The starting design was an antibody Fv that met its target, a DUF952 domain-containing protein from Balneolaceae, mainly through CDR-H2, CDR-H3 and CDR-L3.

Target sequence: MIRKLLEIDLLFTLIRKEDWKAFSESGIFEPDSLEEQGYIQCFLGSQIQEAANSFFSKENDLLLIVIDPLRLQVPIKHEKEGDQTYPNVYGSFSIDAIIDRIVLRKGKKGDFSVKVKHFD

Starting design: VH: EVQLVQSGAEVKKPGSSVKVSCKASGGIFSSFSFSWVRQAPGQGLEWMGVISLLFDLVNYAQKFQGRVTITADESTSTAYMELSSLRSEDTAVYYCARANRFSSGLLSWGQGTLVTVSS VL: NFMLTQPHSVSESPGKTVTISCTRSSGKIGDFYVQWYQQRPGSAPTTVIYENNKRPSGVPDRFSGSIDSSSNSASLTISGLKTEDEADYYCQSYDVFLETSVFGGGTKLTVL

In silico complex, binder last:
Amino acid sequence: MIRKLLEIDLLFTLIRKEDWKAFSESGIFEPDSLEEQGYIQCFLGSQIQEAANSFFSKENDLLLIVIDPLRLQVPIKHEKEGDQTYPNVYGSFSIDAIIDRIVLRKGKKGDFSVKVKHFD
Amino acid sequence: EVQLVQSGAEVKKPGSSVKVSCKASGGIFSSFSFSWVRQAPGQGLEWMGVISLLFDLVNYAQKFQGRVTITADESTSTAYMELSSLRSEDTAVYYCARANRFSSGLLSWGQGTLVTVSS
Amino acid sequence: NFMLTQPHSVSESPGKTVTISCTRSSGKIGDFYVQWYQQRPGSAPTTVIYENNKRPSGVPDRFSGSIDSSSNSASLTISGLKTEDEADYYCQSYDVFLETSVFGGGTKLTVL
Repeated sequence: MIRKLLEIDLLFTLIRKEDWKAFSESGIFEPDSLEEQGYIQCFLGSQIQEAANSFFSKENDLLLIVIDPLRLQVPIKHEKEGDQTYPNVYGSFSIDAIIDRIVLRKGKKGDFSVKVKHFD
Repeated sequence: EVQLVQSGAEVKKPGSSVKVSCKASGGIFSSFSFSWVRQAPGQGLEWMGVISLLFDLVNYAQKFQGRVTITADESTSTAYMELSSLRSEDTAVYYCARANRFSSGLLSWGQGTLVTVSS
Repeated sequence: NFMLTQPHSVSESPGKTVTISCTRSSGKIGDFYVQWYQQRPGSAPTTVIYENNKRPSGVPDRFSGSIDSSSNSASLTISGLKTEDEADYYCQSYDVFLETSVFGGGTKLTVL
């Protein structure tokens, strides 16, 4: 039971679609936020919709980055911001840790709508 | 090992609909994506669409938009493809195929379902 | 949208090496993963290469995949050809931004 849940636990982060090209060319995921604040803010599946609408409300499209945490060579720290605890990644990492990419678009109400299956 | 077993062959009249099932065994069903791919007699493979269960997202090939519906039932570990307004050109073998990742390779294939549309 | 163009047929003798090309019409081939599928007559496809150059378990290492950015193409290379390799081969790629998957037209490999 616990082993299967850990095998499905993924990390997510959000970037602008146009930012992907630089990472694809370098092979390294290092968004500007890493230099600016010292970590890459990531999300659990249940946090993605609120994060998209809170942190990226001015964007029309986003790229959802799906990360396999078992492929990371840098620390993951679960840190509180407001009433949420986020899994922050403390360093750049190889794009080989990114196992999927999904375009998110705002719906008719002007908000992002995204569901990620929970595996409890 | 993930195995996909599809429903049996069907003969349909023009203008009707067909719904093909694809039952998966092995692995974690709700972590997969399922694509539907068809092959007309003597022709190549043609993508119809994909459902990602993890993200509850469905994408359809433009050619089939408005005629195809792809769904899944987690309680029975079964994916479905329904094609409406059938024409003779829709005569083909219909395959379901499973990937671990939404945009990655298809790693498991069903045996195929022949759908014949004849007047 | 984009197209993936393959030769209609190729042939080669047992023991030799064949390469099947897959050329992308617009956009860059290297921006998204390329897969290769084998289909023997009367059978469902099976996967021989995924994510450009990876082999599923059970696929022999004489199957290899590569990307050539200068010709905007992917290639499937089969060395040490066996008669059982006689099949149709399809390349495929999913473009994340177009949200579209495309198959190549297929290549019939004959082993003479």

Residues are numbered sequentially along each chain, not by an antibody convention. Heavy Leu54 and Phe55 covered a hydrophobic patch of the target, while CDR-H3 hydrogen-bonded to target Ile99 and Asp100. Heavy Glu74 formed a salt bridge with target Lys117, as did light Glu99 with target Arg105. Every structure and binding outcome here was computed rather than measured.

The best design at each stage is called the parent sequence, and substitutions were carried forward only where stated.

## Round 1

Heavy Ile28→Leu changed a CDR-H1 residue that grazed target Phe119. There was reason to expect binding neither stronger nor weaker than that of the parent sequence. Leucine rested more fully against Phe119, but the contact apparently added little.

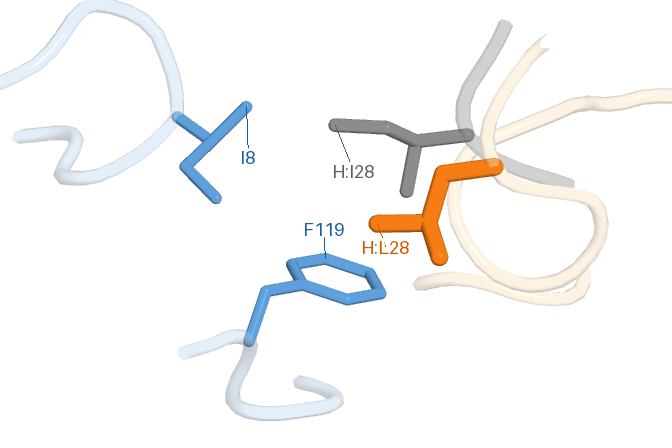
Heavy Ile28→Leu is shown with the old side chain gray, the new one orange, and target Ile8 and Phe119 blue. Only one of the repeated predictions is pictured each time, with dashes for its possible hydrogen bonds; some don't hold up in repeat predictions, and the text doesn't count them.

## Round 2

This round combined heavy Ser31→Asn + heavy Leu54→Val + heavy Phe55→Leu + light Phe97→His. On the target, the serine had brushed Phe119, and the leucine had touched Val116 and Phe119 while pairing backbones with Lys117. Heavy Phe55 had nestled among target Phe12, Leu64, Val66, Ile102 and Val116, and light Phe97 against target Lys17 and Leu63.

The variant was predicted to bind far more loosely. No reliable pose emerged. Shrinking several hydrophobic side chains probably left the interface poorly filled, although no single substitution could be blamed.

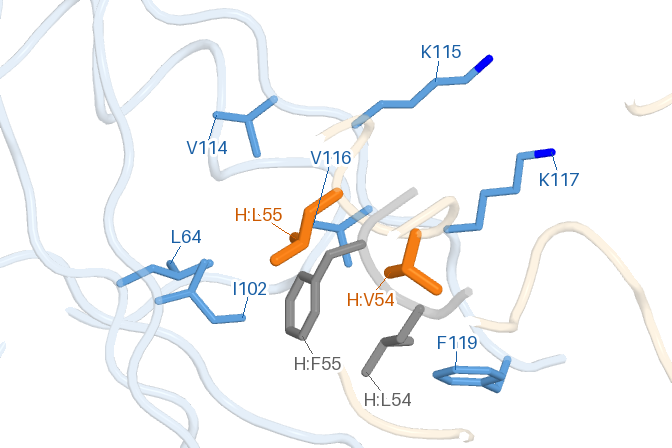
Heavy Phe55→Leu + heavy Leu54→Val are shown with target Leu64, Ile102, Val116 and Phe119.

## Round 3

Heavy Leu54→Ile + light Val96→Ile altered the leucine on target Val116 and Phe119 and a CDR-L3 valine on target Arg101. The pair rendered the binder less potent in predicted binding. Light Ile96 still met Arg101, whereas heavy Ile54 kept its backbone bond and Phe119 but lost Val116. Branching at the β-carbon, next to the backbone, may have suited heavy position 54 poorly.

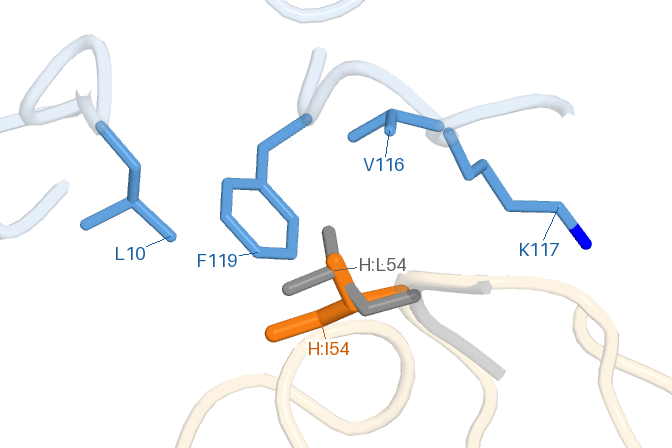
Heavy Leu54→Ile is shown with target Leu10, Val116, Lys117 and Phe119.

## Round 4

Light Glu99→Ile replaced the CDR-L3 salt-bridge partner of target Arg105. It made predicted binding much weaker, and the complex could not be modelled with confidence. Isoleucine cannot balance an arginine's charge, so the lost pairing was the likely cause.

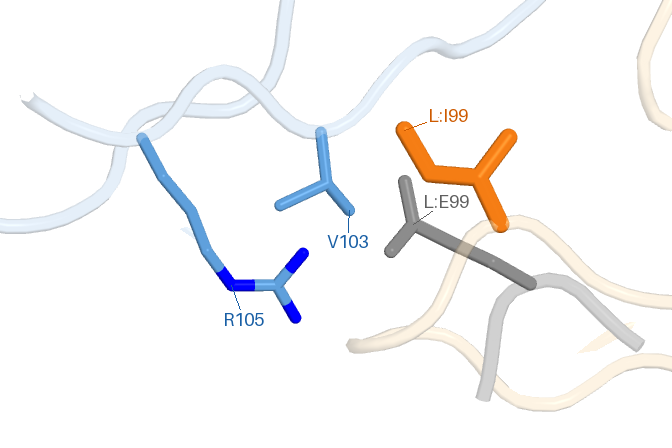
Light Glu99→Ile is shown with target Val103 and Arg105.

## Round 5

The heavy chain received Ser31→Lys + Phe55→Asp + Arg101→Gln + Ser103→His. Ser31 had skimmed target Phe119 and Phe55 had filled the hydrophobic patch. Heavy Arg101 had bonded to the backbone of target Ile99 near Arg71, and heavy Ser103 to target Asp100.

In the parent sequence, this set seemed highly unfavorable to predicted binding. No trustworthy pose remained. A carboxylate in the hydrophobic patch was a plausible cause, but its effect was not isolated.

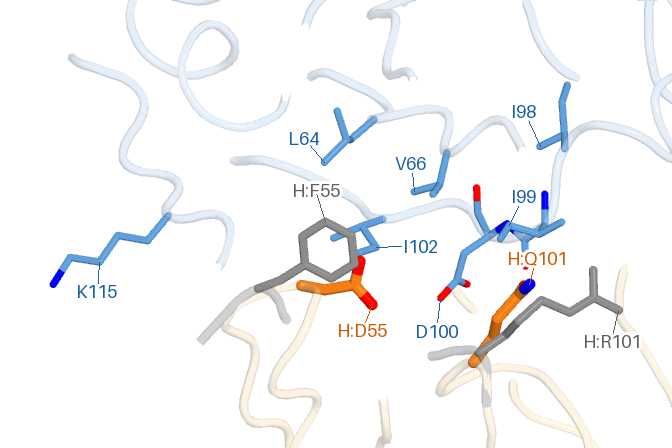
Heavy Phe55→Asp + heavy Arg101→Gln, laid onto the earlier design's pose, are shown with target Leu64, Val66, Ile99 and Asp100.

## Round 6

Light Phe97→Leu exchanged the ring lying against target Lys17 and Leu63. The computed outcome was a less stable complex. Leucine reached both residues, and light Glu99 gained contact with target Val103, so the contacts alone did not explain the decline. Perhaps a broad ring covered this surface better.

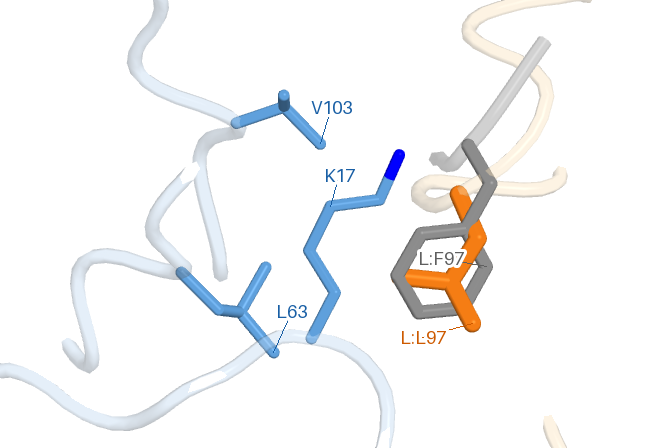
Light Phe97→Leu is shown with target Lys17, Leu63 and Val103.

## Round 7

Heavy Arg101→Gly + light Asp31→Glu replaced the arginine that held target Ile99 near Arg71 and an aspartate just within reach of target Arg101. There was reason to expect stronger binding, and both substitutions entered the parent sequence.

Heavy Gly101 made little contact, but light Glu31 lay against target Trp20 and hydrogen-bonded to it through its own backbone. Heavy Ser103 gained a bond to target Arg101, heavy Ser104 bonded to the backbone of target Ile99, and heavy Phe55 reached target Val114. A closer-fitting CDR-H3, reduced charge repulsion or the tryptophan contact could each have helped.

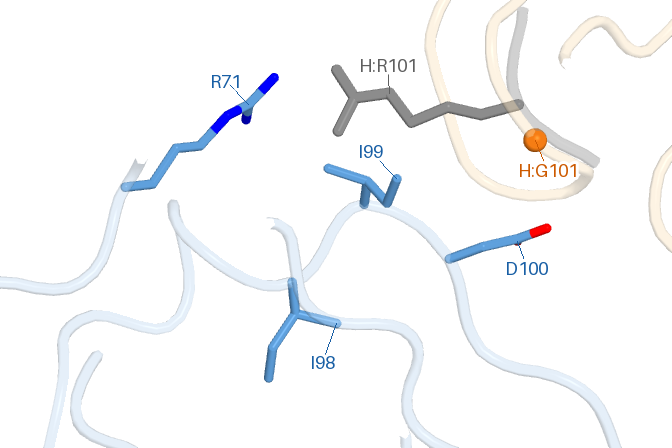
Heavy Arg101→Gly is shown with target Arg71, Ile99 and Asp100.

## Round 8

Next came heavy Ile28→Thr + heavy Asn100→Arg + heavy Phe102→Gly + light Lys28→Val. The isoleucine now touched target Leu6, the asparagine had no steady partner, and the lysine grazed target Lys21. The phenylalanine lay on target Ile102, its backbone bonded to target Asp100.

This variant was predicted to bind more tightly and became the parent sequence. Heavy Arg100 met target Ile99 and bonded to the backbones of Asp96 and Ile98, despite nearby Arg71. Heavy Gly102 kept only the backbone bond, heavy Thr28 lost contact, and light Val28 remained marginal. Heavy Ser103 also gained a bond to the backbone of target Arg101, and light Tyr33 met target Ile95. Together, these gains may have outweighed the lost packing.

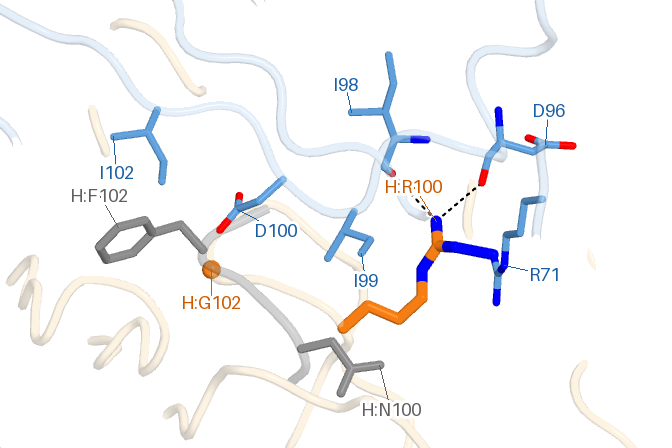
Heavy Asn100→Arg + heavy Phe102→Gly are shown with target Arg71, Asp96, Ile99, Asp100 and Ile102.

## Round 9

Light Val96→Met lengthened the side chain resting on target Arg101. It rendered the binder far less potent in predicted binding. Methionine added contacts with target Trp20 and Leu63, but light Phe32 lost Trp20, light Tyr33 lost target Ile95, and heavy Arg100 lost its bond to target Asp96. The longer side chain probably gained its contacts by displacing its neighbors.

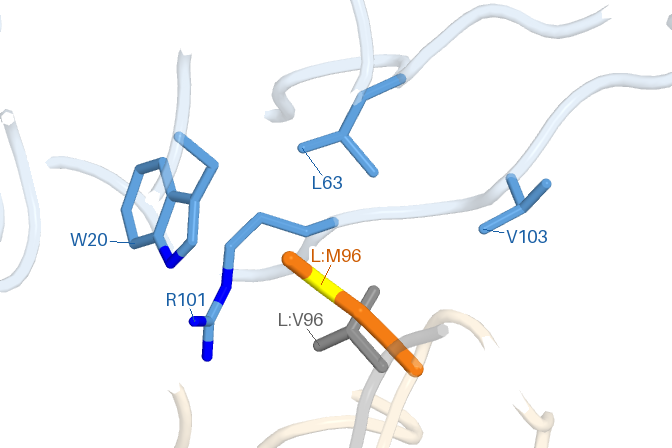
Light Val96→Met is shown with target Trp20, Leu63 and Arg101.

## Round 10

Heavy Gly102→Ile added a side chain where only the backbone had engaged target Asp100. It made predicted binding stronger and was carried forward. Isoleucine preserved that bond and settled against target Ile102, while heavy Phe32 gained target Leu10. It likely covered again the hydrophobic surface vacated by phenylalanine in round 8.

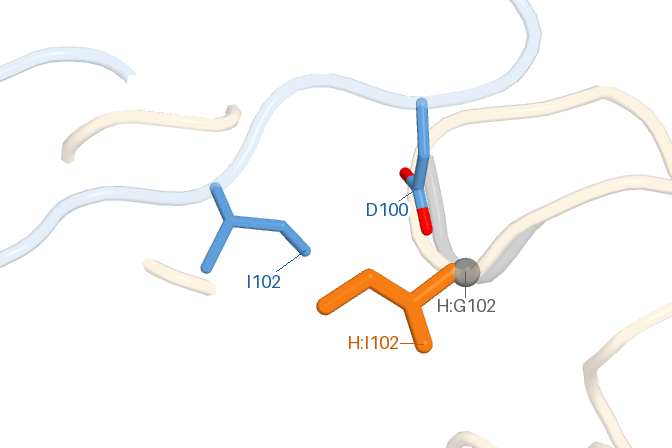
Heavy Gly102→Ile is shown with target Asp100 and Ile102.

## Round 11

Heavy Phe29→Glu put an acid where a ring had brushed target Arg71. It seemed inconsequential for predicted binding. Glutamate formed no salt bridge or other steady contact, suggesting that this position contributed little.

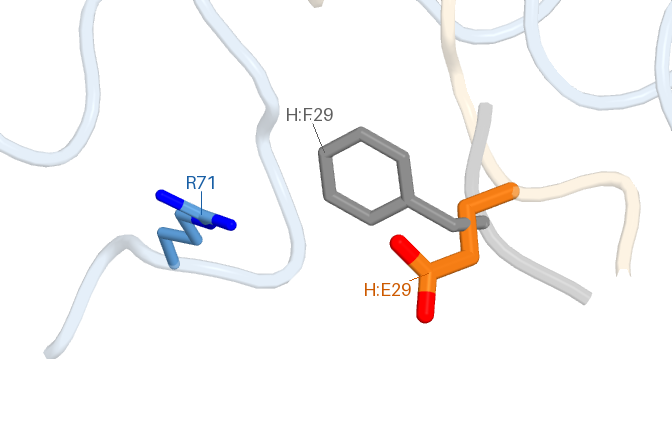
Heavy Phe29→Glu is shown with target Arg71.

## Round 12

Heavy Arg100→Ile replaced the arginine lying on target Ile99 beside the like charge of Arg71. The computed outcome was a complex of about unchanged stability. Isoleucine retained the Ile99 contact, so packing may have mattered more than charge here.

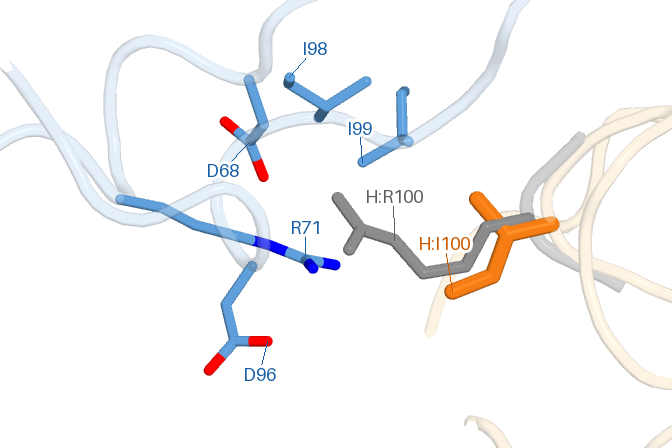
Heavy Arg100→Ile is shown with target Arg71, Asp96 and Ile99.

## Round 13

Heavy Ser104→Asn enlarged a residue bonded to the backbone of target Ile99. There was reason to expect about the same binding. Asparagine only skimmed target Ile99, Asp100 and Arg101, but a new bond from the backbone of light Phe97 to target Arg105 may have compensated.

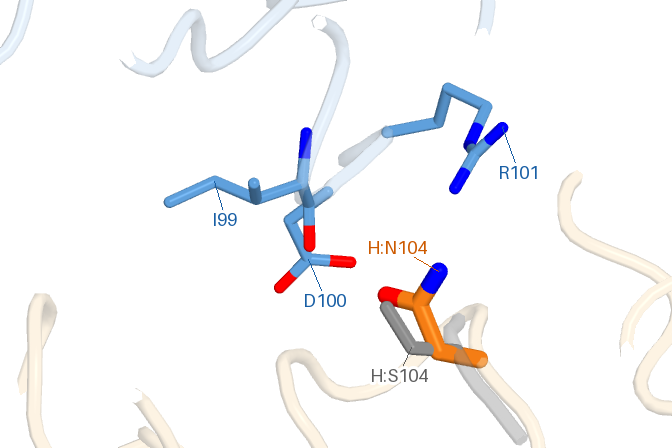
Heavy Ser104→Asn is shown with target Ile99, Asp100 and Arg101.

## Round 14

The heavy chain received Ser30→Gln + Leu54→Arg + Asp56→Asn + Leu57→Ile. In that order, the old residues had grazed target Ile8, covered target Leu10 and Phe119, formed a salt bridge with target Lys117, and touched target Ile102.

The variant was predicted to bind much like the parent sequence, in a shifted pose. Heavy Arg54 kept the backbone bond to target Lys117 and lay on Leu10 and Val116, while heavy Gln30 took up target Phe119. Heavy Asn56 and Ile57 made only faint contact. A new salt bridge between light Glu51 and target Arg71 possibly helped offset the losses.

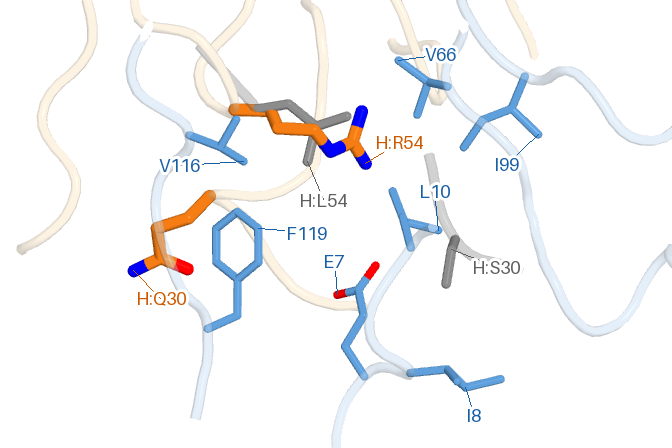
Heavy Leu54→Arg + heavy Ser30→Gln are shown with target Ile8, Leu10, Val116 and Phe119.

## Round 15

Heavy Ser103→Lys + light Glu31→Ile changed the serine bonded to target Asp100 and Arg101 and the glutamate whose backbone bonded to target Trp20. The pair rendered the binder far less potent in predicted binding, with no dependable pose. Lysine may have been too long for the serine's hydrogen-bond network, though the light-chain substitution could also have contributed.

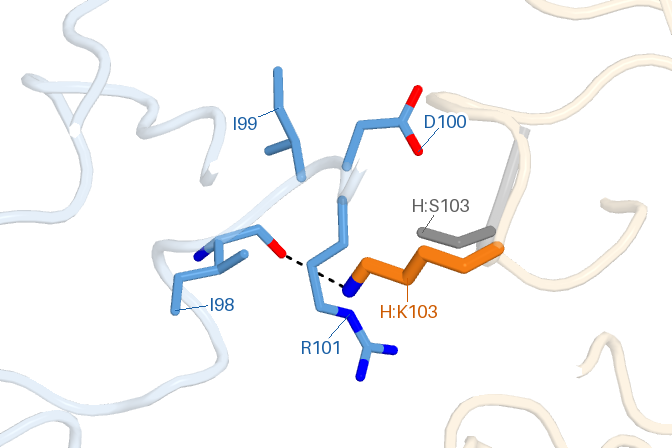
Heavy Ser103→Lys is shown with target Ile99, Asp100 and Arg101.

## Round 16

Heavy Leu54→Ile + light Phe32→Ile altered the leucine on target Leu10 and Phe119 and the ring on target Trp20. The pair seemed strongly unfavorable to predicted binding. Heavy Ile54 retained only its backbone bond, light Ile32 and Glu31 lost their hold on Trp20, and heavy Phe32 left target Leu10 and Ile99. The isoleucines were hydrophobic, but one or both apparently had an unsuitable shape.

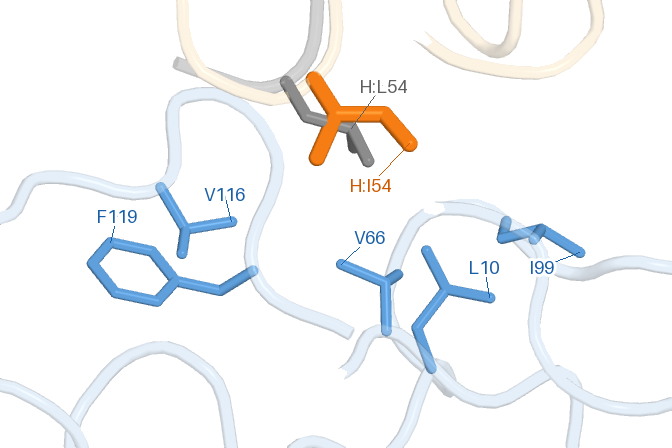
Heavy Leu54→Ile is shown with target Leu10, Ile99 and Phe119.

## Round 17

Heavy Ser103→Glu + light Lys54→Asn replaced the serine bonded to target Asp100 and Arg101 and the lysine paired with target Asp96. The computed outcome was a destabilized complex. Heavy Glu103 formed a salt bridge with target Arg101 but sat near the like charge of Asp100. The light chain lost the Asp96 salt bridge and its Trp20 contacts, and these costs probably outweighed the new pairing.

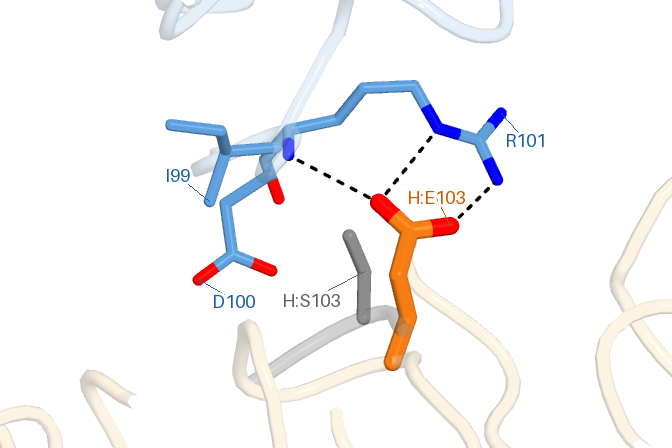
Heavy Ser103→Glu is shown with target Ile99, Asp100 and Arg101.

## The final design

The best design came from round 10 and was predicted to bind far better than the start, with a confidently modelled interface. It carried heavy Ile28→Thr + Asn100→Arg + Arg101→Gly + Phe102→Ile and light Lys28→Val + Asp31→Glu.

Final design: VH: EVQLVQSGAEVKKPGSSVKVSCKASGGTFSSFSFSWVRQAPGQGLEWMGVISLLFDLVNYAQKFQGRVTITADESTSTAYMELSSLRSEDTAVYYCARARGISSGLLSWGQGTLVTVSS VL: NFMLTQPHSVSESPGKTVTISCTRSSGVIGEFYVQWYQQRPGSAPTTVIYENNKRPSGVPDRFSGSIDSSSNSASLTISGLKTEDEADYYCQSYDVFLETSVFGGGTKLTVL

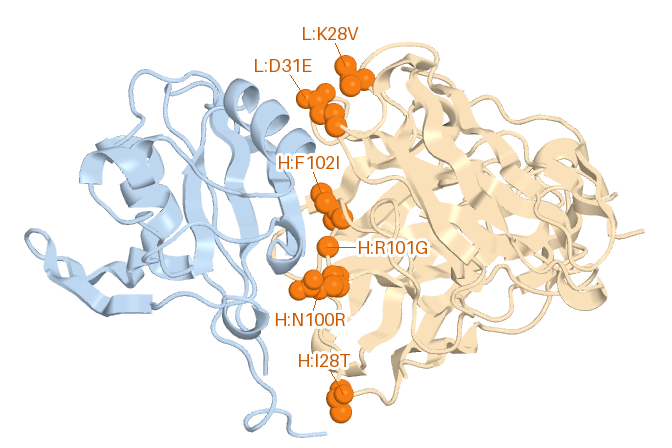
The whole final complex is shown with the target pale blue, the binder pale orange, and side chains that differ from the start as orange spheres.

On the heavy chain, the predictions favored keeping aromatic Phe55 in the hydrophobic patch, Leu54 beside it, and small, polar Ser103 against target Asp100 and Arg101, although these were changed only in combinations. Heavy position 102 preferred hydrophobic isoleucine to glycine, position 100 accepted arginine or isoleucine, and glycine at 101 was part of a favorable pair.

On the light chain, the predictions favored acidic Glu99 opposite target Arg105, aromatic Phe97 and compact Val96, with less direct support for Glu31 and Phe32 at target Trp20. They argued against methionine at light 96 and against removing the acid at light 99. More tentatively, they disfavored β-branching at heavy 54, an acid at heavy 55, and large or charged side chains at heavy 103.